The site at issue on ClpS, the ATP-dependent Clp protease adapter protein from Rhodobacterales, mixes two kinds of chemistry. Greasy helical side chains lie close to acidic and basic ones, so a binder has to cover the former without stranding the latter away from water. All the structures and effects described here came from computation, and none from experiment.

Target: MQTTQTNLMTSRLTIRAQNDGSDSDIGDQNGDTALATKPKSKTARPPMYKVMLLNDDYTPMEFVVHVLERFFGIGHSGAIELMLTVHKKGLAVVGVFSHEIAETKVMQVMECARQHEHPLQCTMEKE

Starting antibody Fv: VH: QVQLKESGPDLVQPSQTLSLTCTVSGFSVTDYDVHWVRQPPGKGLEWVGTLWKDGSTVYNSALKSRLSISRDTSKNQVFLKLSSLETEDTAMYYCTRMLPKYPSIKDKDYWGQGTSVTVSS VL: DIQMTQTTSSLSASLGDRVTFSCRASQDISYYLNWYQQKPDGTVKLLIFYAELLYSGVPSRFSGSGSGTDYSLTIANLEQEDFATYFCQQFGSSPPTFGSGTKLEIK

Backbone model:
Amino acid sequence: MQTTQTNLMTSRLTIRAQNDGSDSDIGDQNGDTALATKPKSKTARPPMYKVMLLNDDYTPMEFVVHVLERFFGIGHSGAIELMLTVHKKGLAVVGVFSHEIAETKVMQVMECARQHEHPLQCTMEKE
Amino acid sequence: QVQLKESGPDLVQPSQTLSLTCTVSGFSVTDYDVHWVRQPPGKGLEWVGTLWKDGSTVYNSALKSRLSISRDTSKNQVFLKLSSLETEDTAMYYCTRMLPKYPSIKDKDYWGQGTSVTVSS
Amino acid sequence: DIQMTQTTSSLSASLGDRVTFSCRASQDISYYLNWYQQKPDGTVKLLIFYAELLYSGVPSRFSGSGSGTDYSLTIANLEQEDFATYFCQQFGSSPPTFGSGTKLEIK
């Protein structure tokens, strides 16, 4: 059976940053309790960036789902929900990352889309 | 103008073979899948089978032993043959071009108007 | 096969009312659900696809919602043309299956 359908719930426009926050570039704060050394001064929290997918009329919905699963680690039902948000609202935030990780995600998505000749746009902006 | 139109006999006898034709215009049957769906009186819709655009078929398992779906690409027609008819095969029969599983915004859903088939002696 | 259950066989409502149709799948279908309208003359039209996307040309008074196994169709501000039978259909697993339908009747 090859009949396929896609839909989305608008009440879920705000998609949480994926739990892969472990990929975030967070400045460390050293503490050597056993040696009683003072930790280094705290670094300012790095700015975080939203990564977003934008809607277009030509990119297959299946490709958007694939991108979300593969590059953002989103489970299937969650990926469909985000894809539907992109369809209904014109864009969706698919993750929040440090600057370098967000740039890497955007590049990965854009390269994959270009390789498959899809016009899918992925962008980032400061949170 | 995409159109699907079902045609065939409206009354057939048990044990005979039902032959229905879906005549398609506005698209080629080699470019889109075509489905057969039926609805017994007072009941819900039941998928009968699919003719994929590559010419292969898949059938409802309950009907598979009696069912054949085929096409004539030069006439742009899809055929349903259901042998060894039973009164339970009485239904409205539709051919349809449904949305694919991952439709683009341009994909459209089209149904024929249906043809009524009564299986009775 | 995935069984689609529409437990209500008919609903009565008046023009201008808001009605909600329910559909339950026997297993998770991950938004792979359509809503169809069937008029008394047998005409079948798609209303909602992928549980919540409005099909082209369908009035905005129609909406769909749900996830997992439980899905709903809502019609706001009922009009005369809306009195028909409504079917859900899943495409999450082969074969595609339909609910038995809910007939909307004028009160």

Heavy-chain residues carry the prefix H:, light-chain residues L:, and target residues no prefix. Numbering is sequential along each chain and follows no antibody scheme.

In the starting model, the light chain's CDR-L1 and CDR-L2 loops covered the helical stretch from His76 to Lys88, while CDR-H3 reached Asp57, Met61 and Glu62. Each round tested swaps on the best design so far, the incumbent.

## Round 1: H:K101H and L:Y31K

H:Lys101, in CDR-H3, had no steady contact with the target, while L:Tyr31, in CDR-L1, lay against Ile80, Glu81 and Leu84. In the variant with both swaps, predicted recognition of the target was poorer.

No reliable pose emerged. Lysine might seem a natural partner for Glu81, but it would cover the neighbouring hydrocarbon less well than a ring. The histidine may also have contributed.

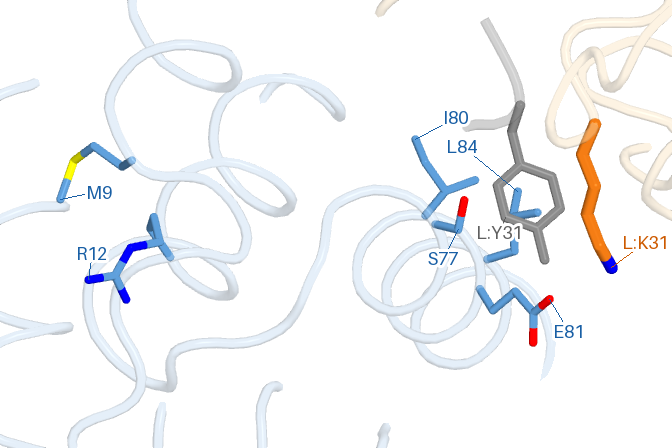
L:Y31K near Ile80, Glu81 and Leu84, with the old side chain in gray, the new one in orange and target residues in blue. Dashes in these pictures mark polar contacts in a single prediction; the text follows the consensus of the predictions, so the two can differ.

## Round 2: H:K101M and L:Y32F

H:Lys101 became methionine, and L:Tyr32, which hydrogen-bonded to His76 and leaned on Ile80, became phenylalanine. The pair was flagged as probably looser than the incumbent.

The complex could not be modelled with confidence. Phenylalanine lacks the hydroxyl, so losing the His76 bond was a plausible cause, though inseparable from the heavy-chain swap.

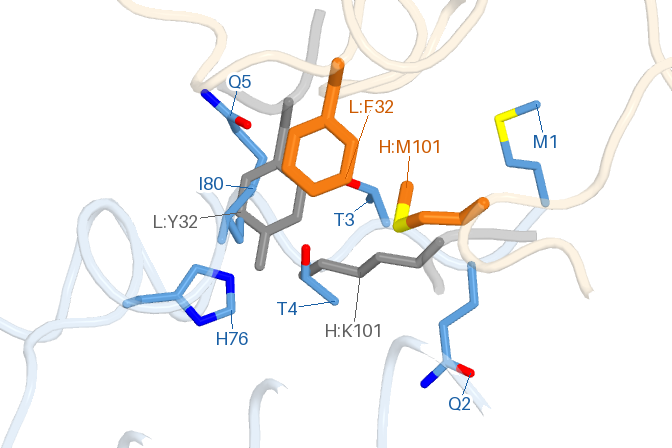
L:Y32F and H:K101M, shown with His76, Ile80 and the target's N-terminal residues.

## Round 3: H:I105K

H:Ile105, in CDR-H3, rested against Asp57 in a target loop. The H:I105K variant was predicted to show stronger binding than the incumbent, and took its place.

The pose shifted, and the lysine formed a salt bridge with Asp57. Isoleucine had offered that carboxylate only hydrocarbon, so supplying an opposite charge probably explained the gain.

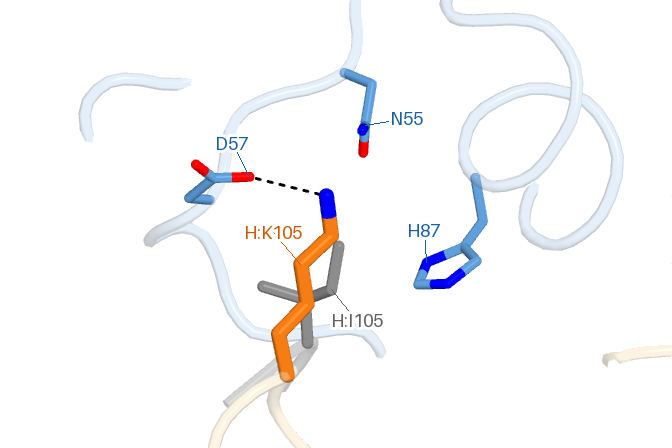
H:I105K with Asn55, Asp57 and His87.

## Round 4: L:S30N and L:Y31M

In the new incumbent, L:Ser30 touched Ser77, and L:Tyr31 added a hydrogen bond with Glu81 to its packing. If these two swaps were made, binding would probably be severely compromised.

The variant had no trustworthy pose. Methionine is hydrophobic, but has neither a flat face nor a hydroxyl for Glu81. The asparagine's share of the damage was unknown.

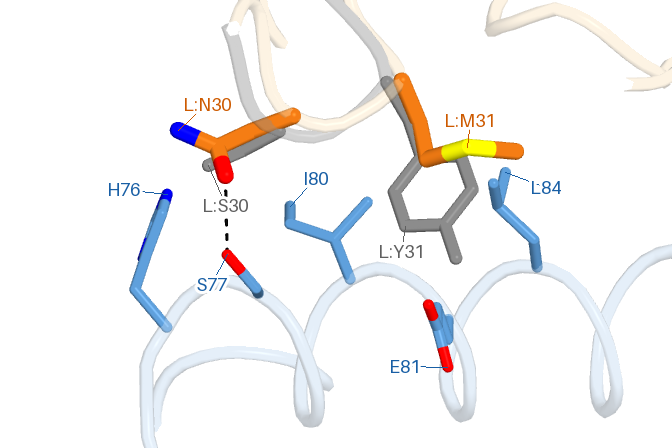
L:Y31M and L:S30N beside Ser77, Ile80, Glu81 and Leu84.

## Round 5: H:Y102T, L:Y31K and L:Y50F

H:Tyr102 contacted Met61 and Glu62, L:Tyr31 held its place over Ile80, Glu81 and Leu84, and L:Tyr50, in CDR-L2, covered Ile80, Met83 and Leu84. With all three swaps applied, predicted binding was greatly reduced.

No dependable placement was found. Removing two rings and the hydroxyl of a third may have stripped too much from the interface, but no single swap could be blamed.

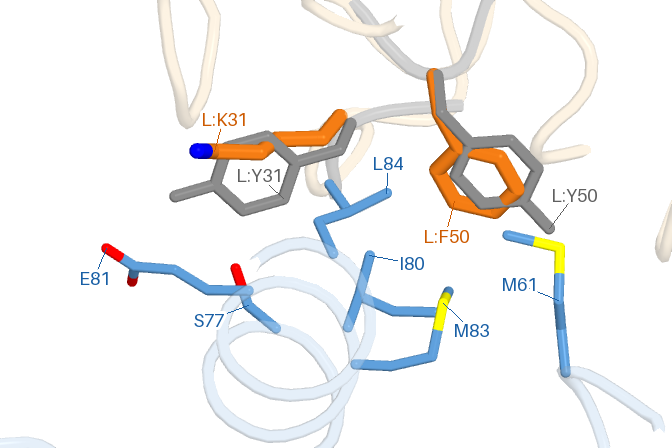
L:Y50F and L:Y31K, laid onto the earlier design's pose, near Met61, Ile80, Glu81, Met83 and Leu84.

## Round 6: L:Y50V

Here only L:Tyr50, the ring over Ile80, Met83 and Leu84, was changed. In the L:Y50V variant, computed recognition of the target was poorer.

Its pose was uncertain. Valine is nonpolar like the patch, but is probably too short to span it. Because this swap stood alone, it gave direct evidence that the position mattered in the model.

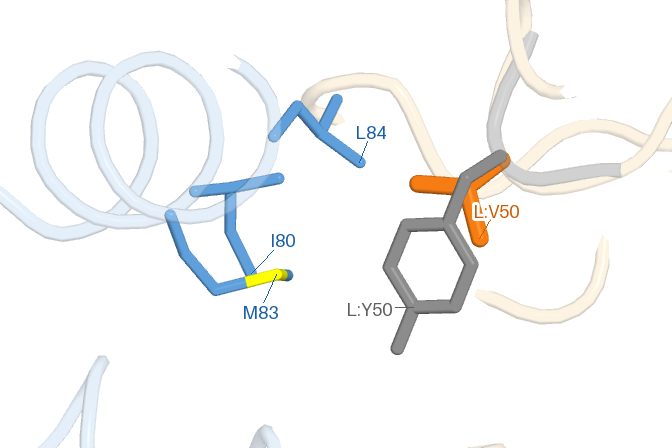
L:Y50V, laid onto the earlier design's pose, facing Ile80, Met83 and Leu84.

## Round 7: H:Y102T and L:Y50N

Small polar residues replaced H:Tyr102, next to Met61 and Glu62, and L:Tyr50, on the hydrophobic patch. This combination was flagged as probably far looser than the incumbent.

Again no convincing complex appeared. Asparagine is both short and polar, a likely mismatch for Met83 and Leu84, and threonine may have cost further contact.

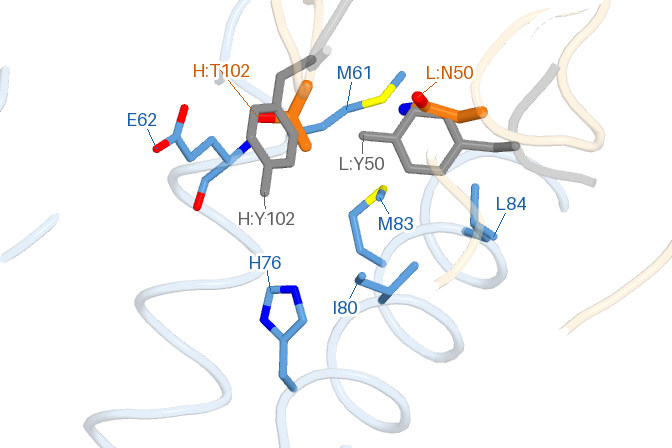
H:Y102T and L:Y50N with Met61, Glu62, Ile80, Met83 and Leu84.

## Round 8: L:Y31R, L:Y32W and L:L53I

L:Tyr31 and L:Tyr32 shared Ile80 and hydrogen-bonded to Glu81 and His76 respectively, while L:Leu53, in CDR-L2, touched Leu84, His87 and Lys88. The triple variant was expected to show much weaker binding than the incumbent.

The model offered no firm pose. Arginine and tryptophan can both donate hydrogen bonds, but with different geometry from tyrosine, which may have spoiled the fit. The isoleucine's effect could not be separated.

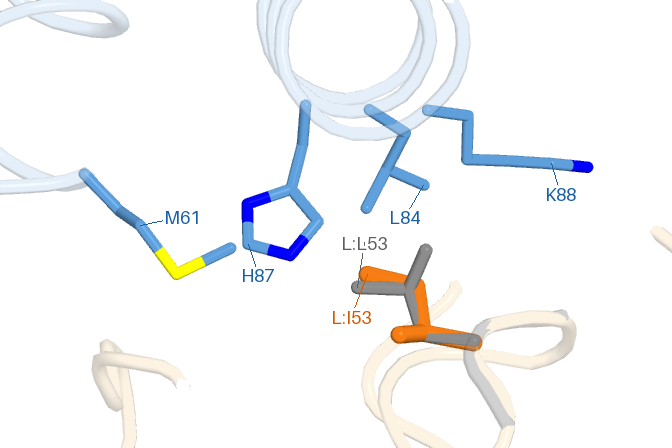
L:L53I, laid onto the earlier design's pose, with Met61, Leu84, His87 and Lys88.

## Round 9: L:Y31Q and L:P95V

L:Tyr31, on Ile80, Glu81 and Leu84, was exchanged along with L:Pro95, a CDR-L3 residue without a lasting target contact. If both swaps were made, binding would probably be badly compromised.

The binder could not be placed reliably. Glutamine could in principle bond to Glu81 but offers little nonpolar surface, and losing the proline may have loosened its loop.

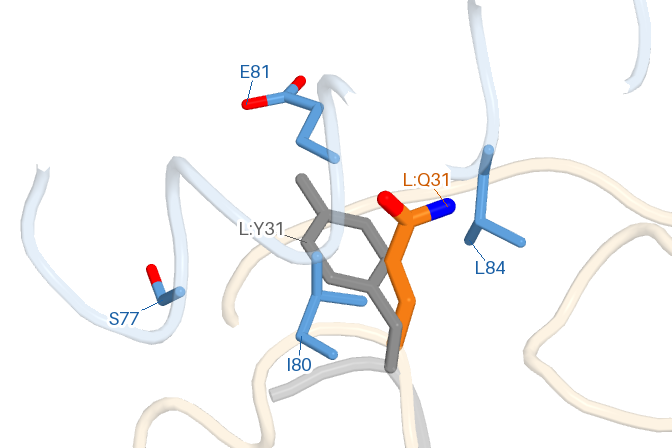
L:Y31Q near Ser77, Ile80, Glu81 and Leu84.

## Round 10: H:Y102R and L:L53I

H:Tyr102 lay against Met61 and Glu62, and L:Leu53 against Leu84, His87 and Lys88. With these swaps applied, binding was presumably reduced.

In a shifted pose, the arginine kept only Glu62, and the isoleucine traded Lys88 for Met61. H:Pro103 exchanged its packing on Met61 for a backbone hydrogen bond, and H:Lys105 and H:Lys106 gained contact with Met61 and Asp57 respectively. Meanwhile L:Ser30 left Ser77 and L:Glu52 left Leu84. Such mixed changes did not clearly explain the decline or show which swap caused it.

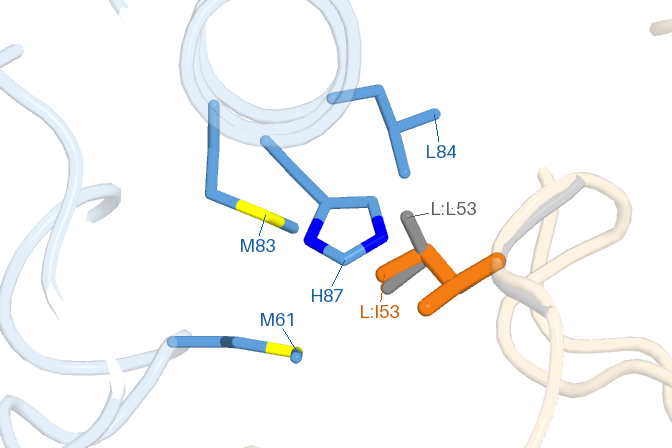
L:L53I, with the old binder laid onto the new pose, near Met61, Met83, Leu84 and His87.

## Round 11: H:Y102W, H:S104T and H:K106R

Of these CDR-H3 residues, H:Tyr102 touched Met61 and Glu62, while H:Ser104 and H:Lys106 had no consistent partner. In the triple variant, predicted recognition of the target was better, and it became the incumbent.

Tryptophan kept the old contacts and reached Val65 and Ile80, threonine settled against Pro60, and arginine grazed Tyr58. Broader packing was the likely benefit, with the credit belonging to the set.

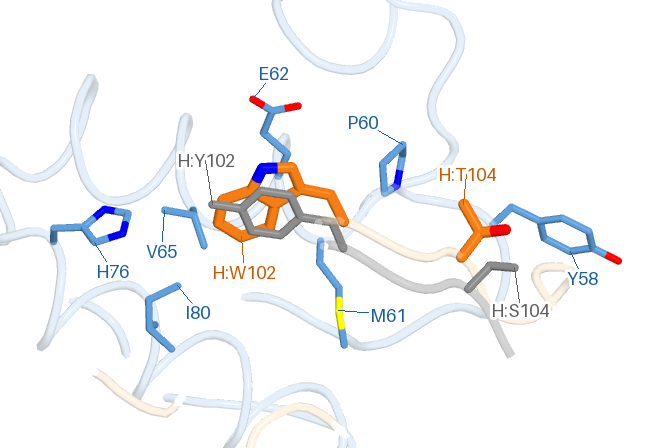
H:Y102W and H:S104T with Tyr58, Pro60, Met61, Glu62, Val65 and Ile80.

## Round 12: L:S30D and L:Y31I

L:Ser30 now only brushed Ser77 and Ile80, while L:Tyr31 still covered Ile80, Glu81 and Leu84. The pair was flagged as probably looser than the incumbent.

Aspartate stayed equally marginal, and isoleucine kept Ile80 and Leu84 but lost Glu81. As the pose moved, L:Tyr32 left Ile80 and H:Lys105 lost its salt bridge to Asp57. New contacts from H:Lys105 to His87 and H:Arg106 to Tyr58 apparently did not compensate. Hydrophobicity alone seemed insufficient at L:31, although the added negative charge could also have mattered.

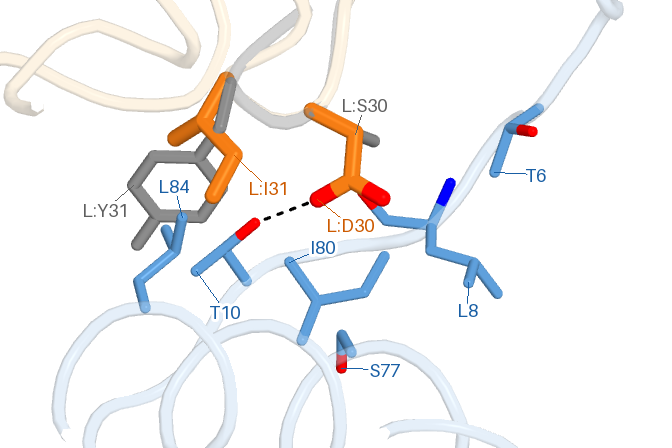
L:Y31I and L:S30D, with the old binder laid onto the new pose, near Ser77, Ile80 and Leu84.

## Round 13: L:S30R, L:Y31G and L:E52H

These swaps replaced the marginal L:Ser30, the ring of L:Tyr31 on the helix, and L:Glu52, which formed a salt bridge with Lys88. The variant was predicted to bind far more weakly than the incumbent.

No credible pose was obtained. Glycine leaves no side chain to cover Ile80 and Leu84, and histidine cannot supply the negative charge that suited Lys88. Either loss, or the bulky arginine, could have contributed.

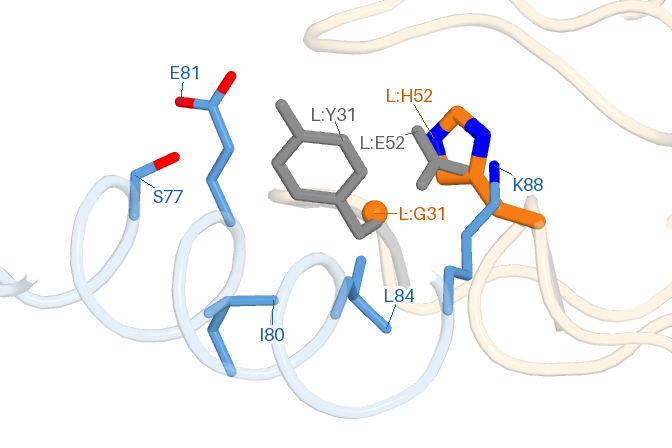
L:Y31G and L:E52H, laid onto the earlier design's pose, with Ile80, Glu81, Leu84 and Lys88.

## Round 14: H:W102R and H:K105R

H:Trp102 spanned Met61, Glu62, Val65 and Ile80, and H:Lys105 was salt-bridged to Asp57. If both became arginine, binding would probably be greatly improved, so this variant took over as the incumbent.

The pose shifted, and H:Arg102 touched only Glu62. H:Arg105 lay along Asp57, Met61 and His87 and hydrogen-bonded to His87. Both it and H:Arg106 made backbone-to-backbone hydrogen bonds with Asp57, though the salt bridge was no longer seen. H:Pro103 swapped its packing on Met61 for a backbone bond, and L:Tyr32 gained a hydrogen bond to Glu62.

The gain probably came from reseating the loop against the target's backbone. Arginine at H:102 had been part of a predicted loss in round 10, so its value may have depended on the surrounding residues.

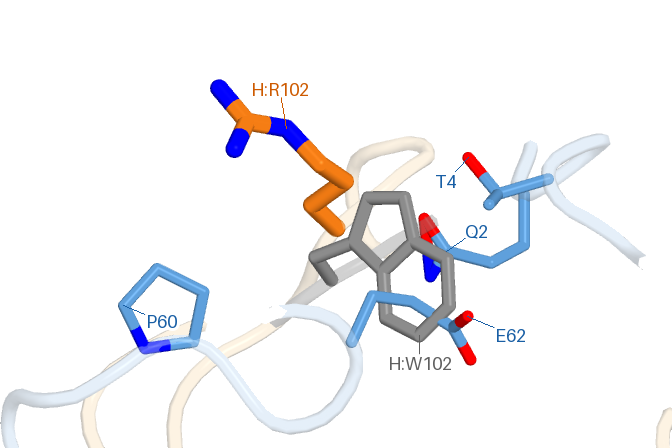
H:W102R, with the old binder laid onto the new pose, near Pro60 and Glu62.

## Round 15: H:P103A and H:R105K

H:Pro103 bonded through its backbone to Met61, and H:Arg105 engaged Asp57, Met61 and His87. With both swaps applied, binding was presumably maintained, and the incumbent stayed.

Both backbone bonds survived a shift in pose. Lysine still touched Asp57 and His87 but gave up Met61 and the His87 hydrogen bond, and L:Leu53 lost Met61 and His87. This suggested that the main-chain pairing mattered more than these particular side chains.

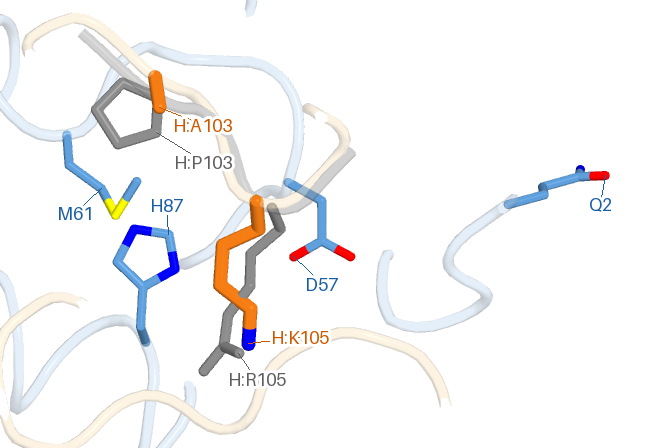
H:R105K and H:P103A with Asp57, Met61 and His87.

## Round 16: H:R102W

H:Arg102, whose only partner was Glu62, was returned to tryptophan. In the H:R102W variant, predicted recognition of the target was far poorer.

The ring regained Met61, Val65 and Ile80 alongside Glu62, and the pose moved. H:Pro103 packed on Met61 again and L:Tyr50 on Ile80, but the backbone bond to Met61 vanished, and H:Thr104 lost Tyr58 and Pro60. This lone swap showed that arginine was favored in this loop, probably because the bulky ring prevented the closer backbone fit. A residue that touches more of the target can still make a poorer interface overall.

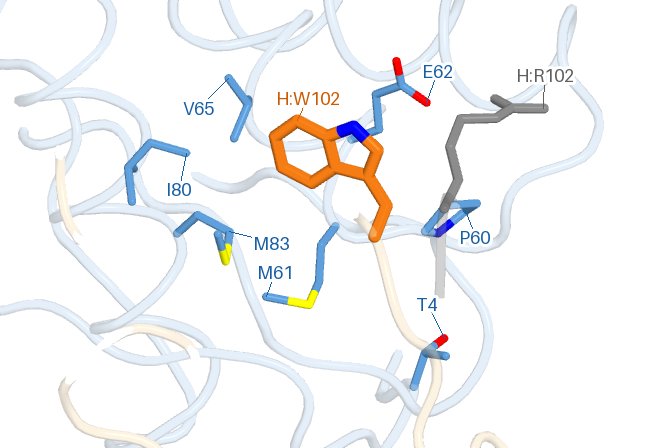
H:R102W with Pro60, Met61, Glu62, Val65 and Ile80.

## What the predictions favored

The best design overall came from round 14, with a confidently modelled interface and far better predicted binding than the start. It carried H:Y102R, H:S104T, H:I105R and H:K106R, and an unchanged light chain.

Final design: VH: QVQLKESGPDLVQPSQTLSLTCTVSGFSVTDYDVHWVRQPPGKGLEWVGTLWKDGSTVYNSALKSRLSISRDTSKNQVFLKLSSLETEDTAMYYCTRMLPKRPTRRDKDYWGQGTSVTVSS VL: DIQMTQTTSSLSASLGDRVTFSCRASQDISYYLNWYQQKPDGTVKLLIFYAELLYSGVPSRFSGSGSGTDYSLTIANLEQEDFATYFCQQFGSSPPTFGSGTKLEIK

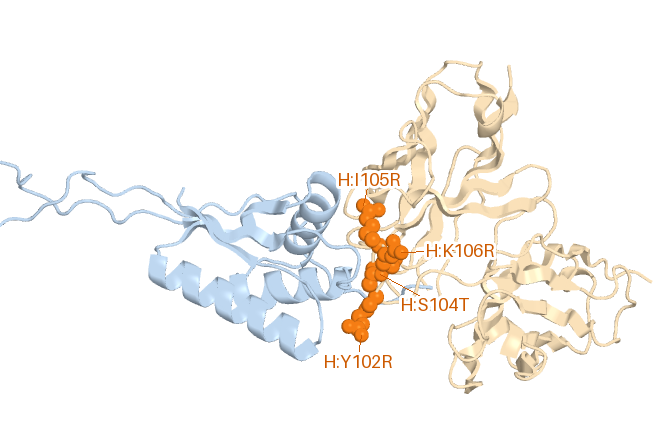
The whole final complex, with the target in pale blue, the binder in pale orange and side chains that differ from the start as orange spheres.

Along the target's Asp57 to Glu62 stretch, the predictions favored a positively charged CDR-H3 that paired its backbone with Asp57 and Met61. That meant arginine at H:102 beside Glu62, and a long basic residue at H:105 near Asp57 and His87. H:Thr104 and H:Arg106 added packing from Asp57 to Pro60, though neither was tested alone. Alanine at H:103 was tolerated together with lysine at H:105.

On the helical face, the predictions favored keeping the tyrosines. L:Tyr31 covered Ile80 and Leu84 while bonding to Glu81, L:Tyr32 bonded to His76 and Glu62, and L:Tyr50 covered Met61, Met83 and Leu84 while bonding to Glu62. Beside them, L:Leu53 extended the nonpolar cover, and the acidic L:Glu52 paired with Arg12 and Lys88. Every variant that altered these positions was predicted to bind less well, although only L:Tyr50 was changed in isolation.

The changes to avoid, on these predictions, were shrinking or replacing those tyrosines, removing the acid opposite Lys88, leaving bare hydrocarbon against Asp57, and putting tryptophan at H:102 once the loop had paired with the target's backbone.